Interviewer: The target is a ribbon-helix-helix CopG domain-containing protein from Syntrophomonadaceae, possibly just one domain of it.

Target sequence: MTTKEHRLSIRVDQKTYNLLQTQAARRGESMSRVARRILQNNLQSEAAVDSQEVLLSVVRTAIAKELRRSENRLASISSKAAISAAATENLMVYMLKIMNEPNFKAIRGECRKRGVAYVREPLEQIMQAYGEHKERGDDN

Starting minibinder: SEEAKKKATDKAEDEMMDIVREFIKEYNKTEAGSEERTKVILDAYDALAKVMFEYTKAIMEIKAAS

Backbone model:
Amino acid sequence: MTTKEHRLSIRVDQKTYNLLQTQAARRGESMSRVARRILQNNLQSEAAVDSQEVLLSVVRTAIAKELRRSENRLASISSKAAISAAATENLMVYMLKIMNEPNFKAIRGECRKRGVAYVREPLEQIMQAYGEHKERGDDN
Amino acid sequence: SEEAKKKATDKAEDEMMDIVREFIKEYNKTEAGSEERTKVILDAYDALAKVMFEYTKAIMEIKAAS
Repeated sequence: MTTKEHRLSIRVDQKTYNLLQTQAARRGESMSRVARRILQNNLQSEAAVDSQEVLLSVVRTAIAKELRRSENRLASISSKAAISAAATENLMVYMLKIMNEPNFKAIRGECRKRGVAYVREPLEQIMQAYGEHKERGDDN
Repeated sequence: SEEAKKKATDKAEDEMMDIVREFIKEYNKTEAGSEERTKVILDAYDALAKVMFEYTKAIMEIKAAS
């Protein structure tokens, strides 16, 4: 692995200089090394902004997939709350993975807890979900 | 009908994309590992779950009408 480096000379205001100096001391690094890392990360962030349309396109496809999966499962599973919670959890985990969220497994656990709460929601909401079957005319 | 299901699907898709756009915006304002980031994620989960529930409700109403 070969590294080719180029020298840049830039002027910064006092506030920026003080921040670089503080970070360099905190990390035991030169200010030049801190500045290089910040530039590299920020230029990658600008490329990430340009790629946001790609991200949104991929997410739209995932949404369409989960919507169709939910529709198909309604034929075989009676609980709308469980289907909706499962699809939402799948979508959230997928988005966190492609956004490189390192804590996605722990956050999946939190999403699971919220989904369980939705499935166990008050009888009123459960009855509303079953109310969509009231066209059978048998309730009450 | 297939037309009613497609209309419901397109509506849900658009609503969820609006939520995702706002979620990404709010997510990027937060720092990794922060409680704010977790809150932003869970708030997005709640919003998406609501749309998904309305979608399953709409699909069941369409199926019951056929």

Designer: The structures and binding effects we discuss, however plausible, are computed rather than measured.

Interviewer: What does Ala12Ser do in the binder's first helix?

Designer: It is predicted to be neutral, so we keep the starting design. Serine rests against the target's Leu67 as alanine does, suggesting that either small side chain fits.

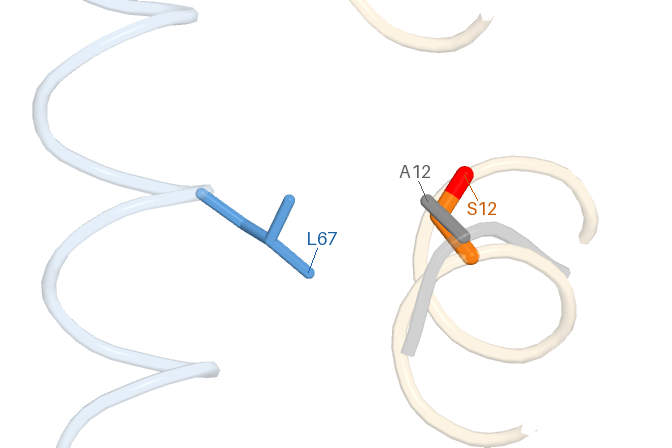
Ala12Ser beside Leu67, with the old side chain gray, the new orange and target residues blue. The close-ups each come from a single predicted structure, whose polar contacts are dashed; the text counts only contacts that most of the models share.

Interviewer: And Tyr55Trp, in the second helix?

Designer: That is predicted to be beneficial and becomes the best design so far. Tyrosine contacts the target's Leu67 and hydrogen-bonds to its backbone. Tryptophan gives up the bond but spreads across the target's Leu67, Ser70, Glu71 and Leu74, and the broader coverage probably outweighs the loss.

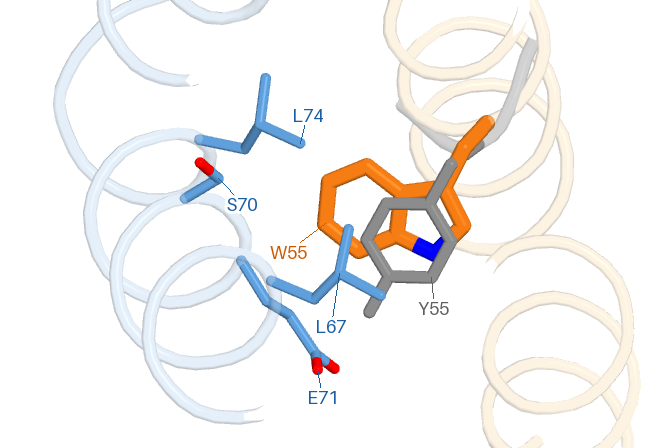
Tyr55Trp with the target's Leu67, Ser70, Glu71 and Leu74.

Interviewer: Suppose we add Arg21Asn, Tyr27Arg, Ile41Val and Tyr45Ser.

Designer: The set is predicted to be strongly deleterious, with no reliable binding arrangement. Ile41 normally nestles against the target's Met92, Leu96 and Ile107, while Tyr45 covers a patch including Thr88 and Cys111. Shrinking both may leave gaps, though the other mutations could share the blame.

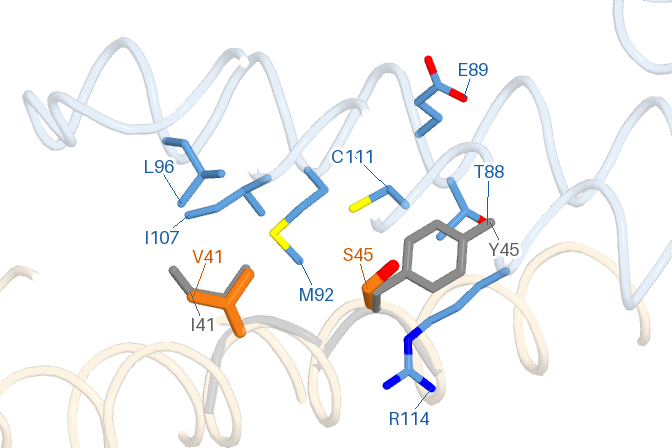
Tyr45Ser and Ile41Val overlaid on the earlier pose, near the target's Thr88, Met92, Leu96 and Cys111.

Interviewer: What about Arg21Gln alone?

Designer: The prediction is neutral, and we leave it out. Glutamine keeps the contact with the target's Leu56 and removes a positive charge near its Arg60, but that repulsion apparently costs little.

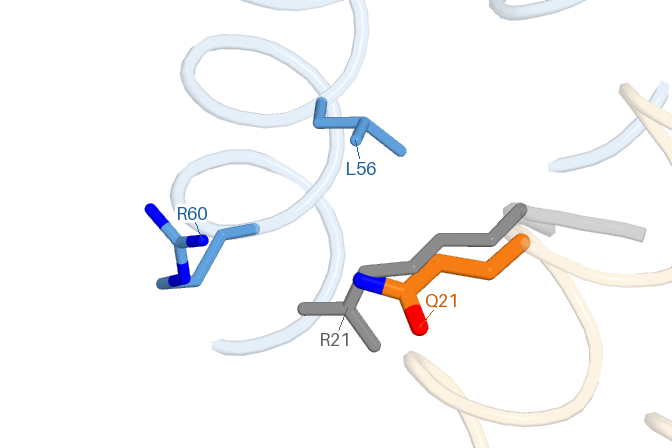
Arg21Gln near the target's Leu56 and Arg60.

Interviewer: How do Asp46Arg and Leu48Gln fare?

Designer: They are predicted to be highly deleterious, and the binder's placement becomes uncertain. Asp46 forms a salt bridge with the target's Arg114 and a hydrogen bond with its Tyr118. Arginine would bring like charges together, while glutamine puts a polar group near the target's Met92 and Met95. Either could hurt.

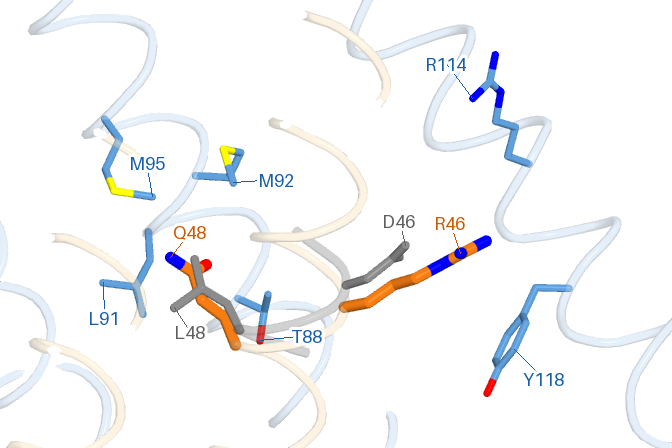
Leu48Gln and Asp46Arg with the target's Met92, Met95, Arg114 and Tyr118.

Interviewer: And Leu42Thr with Asp46Tyr?

Designer: This pair is predicted to be deleterious, again without a dependable pose. Leu42 lies against the target's Glu110 and Arg114. Threonine has less reach and tyrosine cannot form a salt bridge, so both may loosen the hold on that arginine.

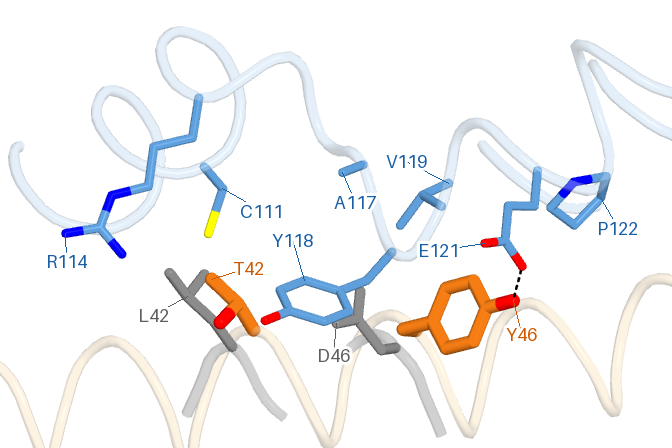
Asp46Tyr and Leu42Thr near the target's Cys111, Arg114 and Tyr118.

Interviewer: Take Glu13Ala, Tyr45Trp, Asp46Asn and Trp55Leu together.

Designer: Their combined effect is predicted to be severely deleterious, leaving no trustworthy complex. They remove the charge facing the target's Arg114, enlarge the ring beside its Thr88, and shorten two side chains touching its Leu67. I cannot single out a cause.

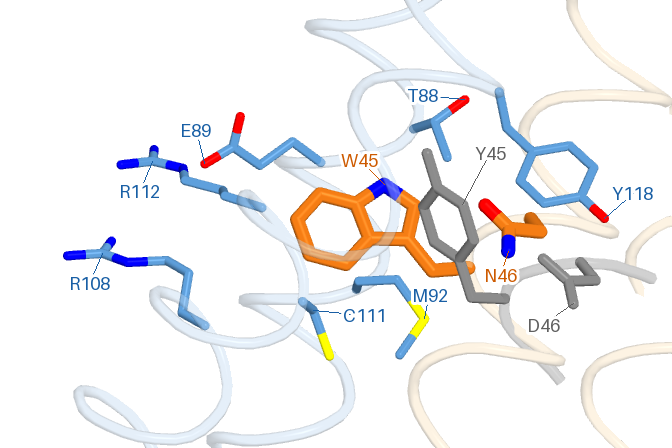
Tyr45Trp and Asp46Asn near the target's Thr88, Met92, Cys111 and Tyr118.

Interviewer: What happens with Ile24Glu and Lys57Arg?

Designer: A deleterious effect is predicted. Arg57 gains a salt bridge to the target's Glu124, and Glu24 hydrogen-bonds to its Gln52. However, isoleucine's contact with the target's Leu56 disappears, as does that between the binder's Met17 and the target's Val59. The new polar bonds may not repay the lost hydrophobic packing.

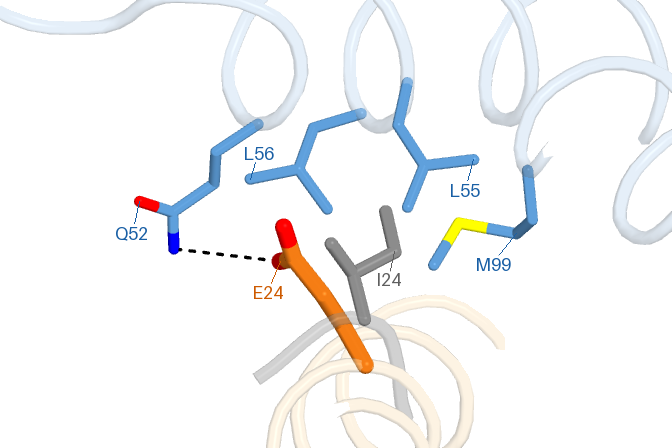
Ile24Glu among the target's Gln52, Leu55, Leu56 and Met99.

Interviewer: How about Ala12Asn, Glu13Tyr, Tyr27Leu and Ala44Asn?

Designer: They are predicted to be very deleterious, and the model cannot place the binder with confidence. Leucine cannot make Tyr27's hydrogen bond to the target's Glu101, and the asparagines add polar bulk near its Leu67 and Met92. Their separate effects are unknown.

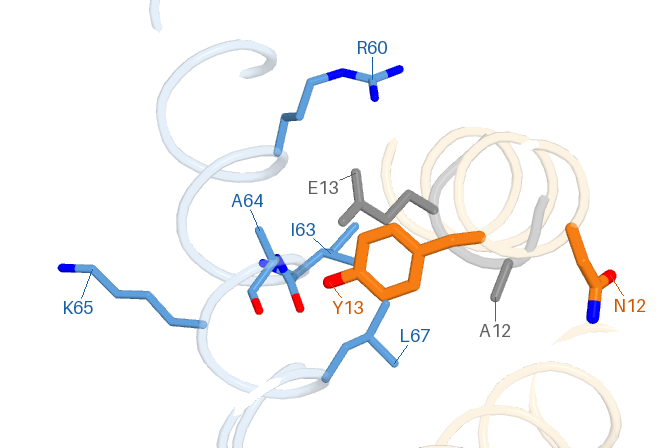
Glu13Tyr and Ala12Asn superimposed on the earlier pose, near the target's Arg60, Ala64 and Leu67.

Interviewer: And Arg37Tyr plus Asp46Tyr?

Designer: That step is predicted to be strongly deleterious, with the pose unresolved. The original residues form salt bridges with the target's Glu101 and Arg114, respectively. Uncharged tyrosines can replace neither, which plausibly explains the result.

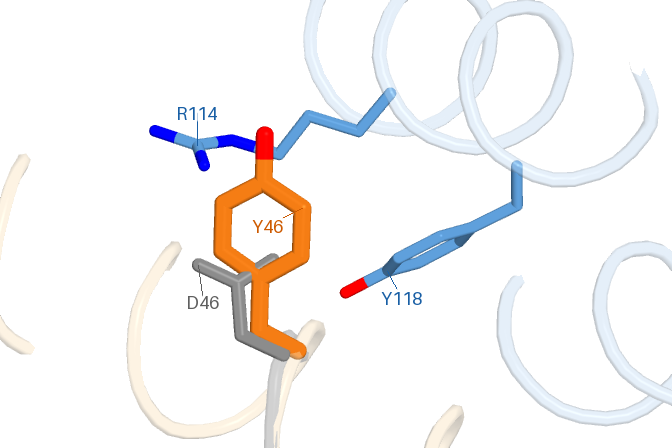
Asp46Tyr laid over the earlier pose, beside the target's Arg114 and Tyr118.

Interviewer: What do Lys57Gln and Met60Ala do?

Designer: Together they are predicted to be beneficial, and both join the best design so far. Methionine's packing against the target's Leu74 and Lys80 dwindles to a glancing contact with Lys80. Glutamine removes a positive charge near that lysine, which may help. Elsewhere the binder's Leu42 reaches the target's Cys111, but other contacts vanish, so the cause is unclear.

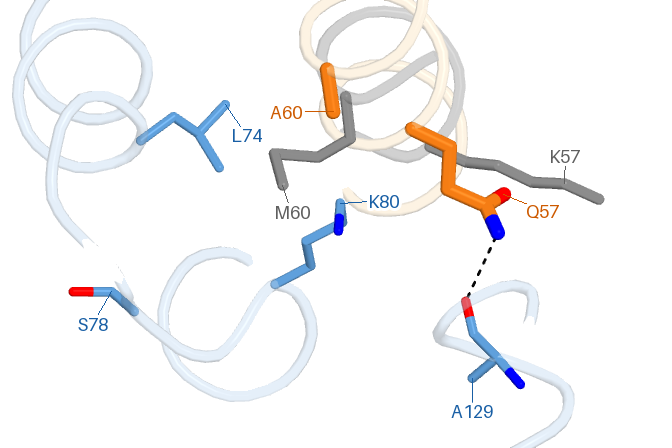
Met60Ala and Lys57Gln near the target's Leu74 and Lys80.

Interviewer: What about Tyr45Gly by itself?

Designer: It is predicted to be deleterious. Tyrosine now hydrogen-bonds to the backbone of the target's Ala85 and lies against its Thr88, Glu89, Cys111, Arg114 and Gly115. Glycine only grazes the target's Thr88 and Met92, so it probably leaves a hollow, and it also tends to destabilize helices.

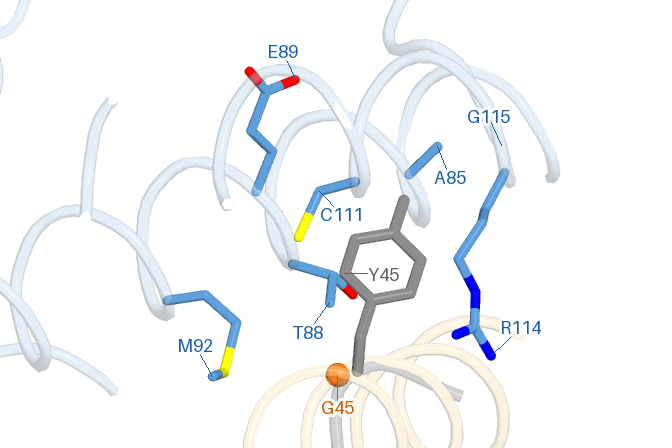
Tyr45Gly with the target's Ala85, Thr88, Glu89, Cys111 and Arg114.

Interviewer: And Arg21Glu with Lys63Glu?

Designer: The pair comes out as deleterious in the prediction. Glu21 still touches the target's Leu56 and ends the repulsion with its Arg60, while Glu63 loses lysine's faint contacts with the target's Glu71 and Ala75. These modest changes offer no clear explanation.

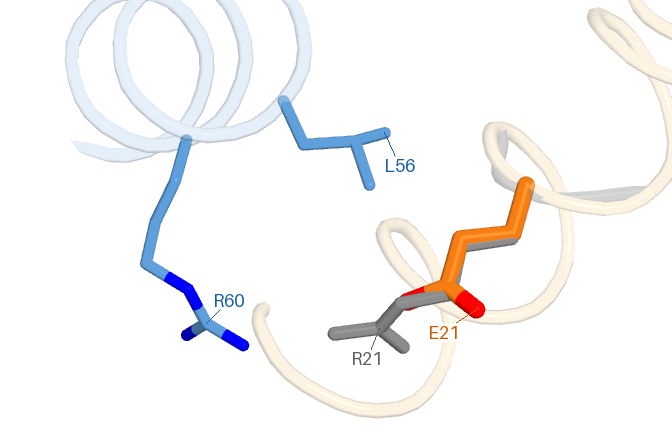
Arg21Glu beside the target's Leu56 and Arg60.

Interviewer: Consider Val20Ala, Tyr27Phe, Tyr45Lys and Phe53Asp.

Designer: These are predicted to be deleterious. Ala20 retreats from the target's Val59 and Met95, Phe27 cannot hydrogen-bond to its Glu101, and Lys45 covers only its Thr88 and Met92. Asp53 adds a hydrogen bond to the target's Ser84 but abandons its Lys80 and Ala81. The accumulated loss of packing is a likely cause.

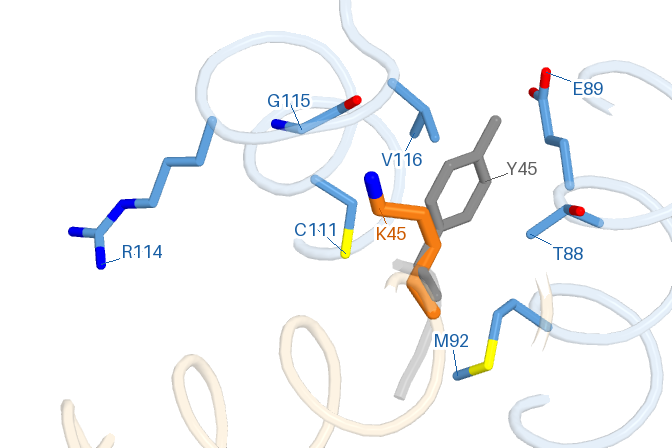
Tyr45Lys near the target's Thr88, Glu89, Met92 and Cys111.

Interviewer: What of Tyr45Phe and Leu48Arg?

Designer: They are predicted to be sharply deleterious, with no convincing pose. Phenylalanine lacks the hydroxyl that bonds to the target's backbone, and arginine brings charge beside its Met92 and Met95. This step cannot tell us how much the hydroxyl alone matters.

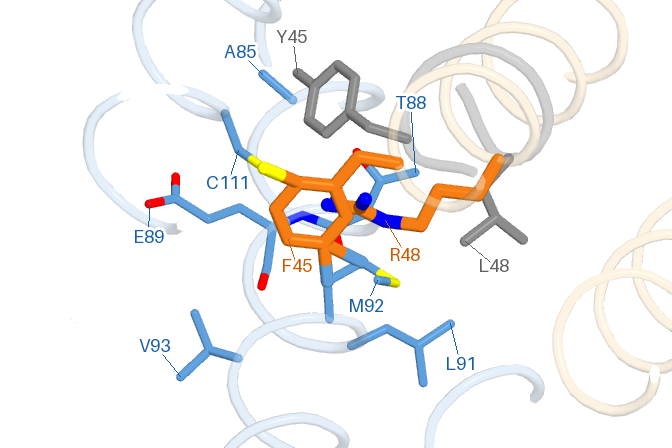
Tyr45Phe and Leu48Arg among the target's Ala85, Thr88, Leu91 and Met92.

Interviewer: Suppose we combine Arg21Glu, Glu26Lys, Phe53Leu and Lys63Glu.

Designer: The combination is predicted to be strongly beneficial, and all four enter the best design so far. Leu53 keeps phenylalanine's contact with the target's Lys80 and the backbone hydrogen bond to its Ser84, but leaves its Ala81. Lys26 has no lasting target contact, and Glu63 sits near the target's like-charged Glu71.

Interviewer: How does that square with Arg21Glu and Lys63Glu on their own?

Designer: Adding Glu26Lys and Phe53Leu reverses the outcome, but neither is tested alone, and the contacts don't reveal why. The binder's Glu13 gains a salt bridge to the target's Arg60 in both steps, so that cannot explain the difference.

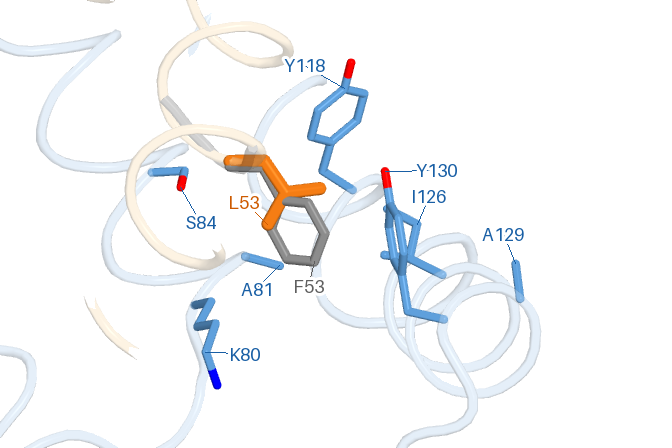
Phe53Leu near the target's Lys80, Ala81 and Ser84.

Interviewer: How do Arg37Asn and Leu42Glu fare?

Designer: A large deleterious effect is predicted. Asn37 loses the salt bridge to the target's Glu101. Glu42 gains one with the target's Arg114 but gives up leucine's packing against its Glu110 and Cys111. The new charge pair seems a poor trade for those losses.

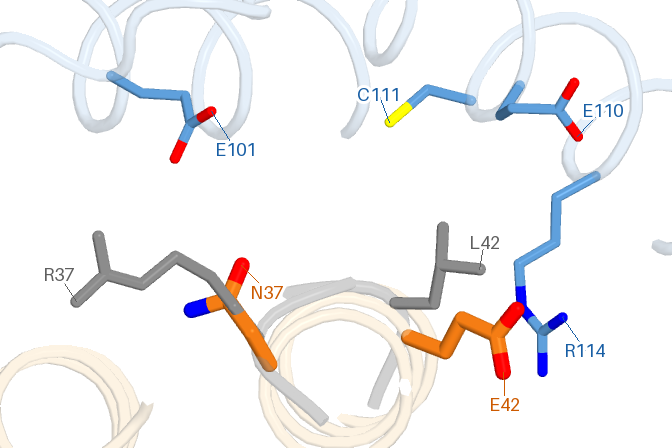
Leu42Glu and Arg37Asn with the target's Glu101, Glu110, Cys111 and Arg114.

Interviewer: And Ala60Tyr?

Designer: That is predicted to be highly deleterious. Tyrosine presses more fully against the target's Lys80, but the binder's Leu53 loses that lysine and its backbone bond to the target's Ser84. The bulky ring may push this end of the helix out of position.

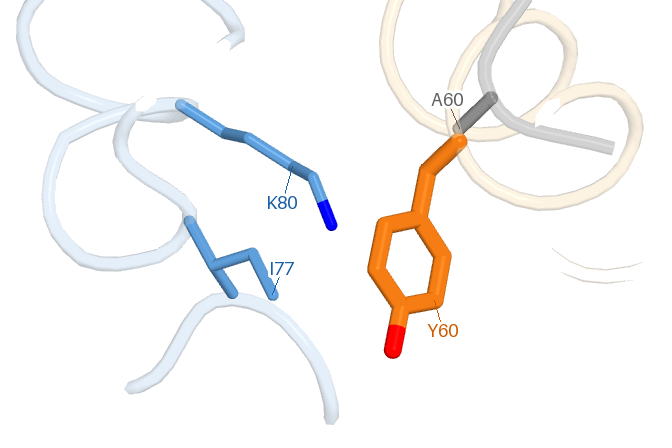
Ala60Tyr beside the target's Ile77 and Lys80.

Interviewer: What does Met52Leu do?

Designer: It is predicted to be strongly deleterious. Methionine spans the target's Leu67 and Ser84, whereas leucine lets go of Leu67 and settles against the target's Ser84, Ala87 and Thr88. The longer, flexible side chain probably bridges these two parts of the target better.

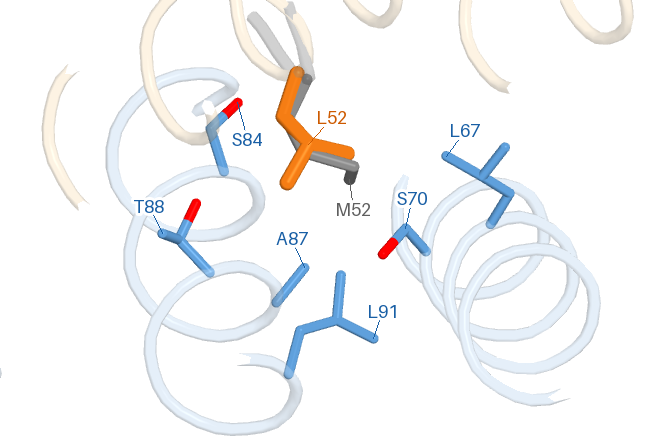
Met52Leu among the target's Leu67, Ser84, Ala87 and Thr88.

Interviewer: Which design is best overall?

Designer: The one carrying Arg21Glu, Glu26Lys, Phe53Leu, Tyr55Trp, Lys57Gln, Met60Ala and Lys63Glu. It is predicted to bind far better than the start, with a confidently modelled interface.

Its sequence is: SEEAKKKATDKAEDEMMDIVEEFIKKYNKTEAGSEERTKVILDAYDALAKVMLEWTQAIAEIEAAS

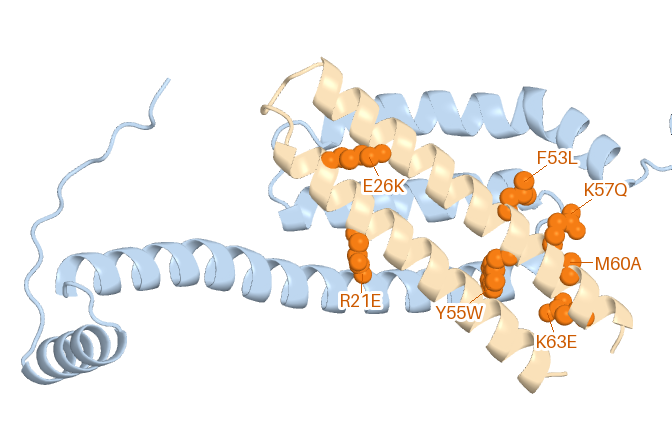
The final complex, with the target pale blue, the binder pale orange and the changed side chains as orange spheres.

Interviewer: So what does this target want from a binder?

Designer: The predictions favor a broad hydrophobic face. On the binder's first helix, Met16, Met17, Val20, Phe23 and Ile24 cover the target's nonpolar surface, including Leu55, Val59, Ile63 and Met99, with Ile41 and Leu42 extending the packing on the second. Single mutations support tyrosine at 45, flexible methionine at 52, broad tryptophan at 55 and small alanine over tyrosine at 60.

Around that face, the predictions favor complementary polar groups: binder Glu13 and Asp14 for the target's Arg60, Tyr27 and Arg37 for its Glu101, and Asp46 for its Arg114, though none is tested in isolation. They argue against polar residues at binder positions 24 and 48, also only from combined mutations, and against trading established packing for a new hydrogen bond or salt bridge.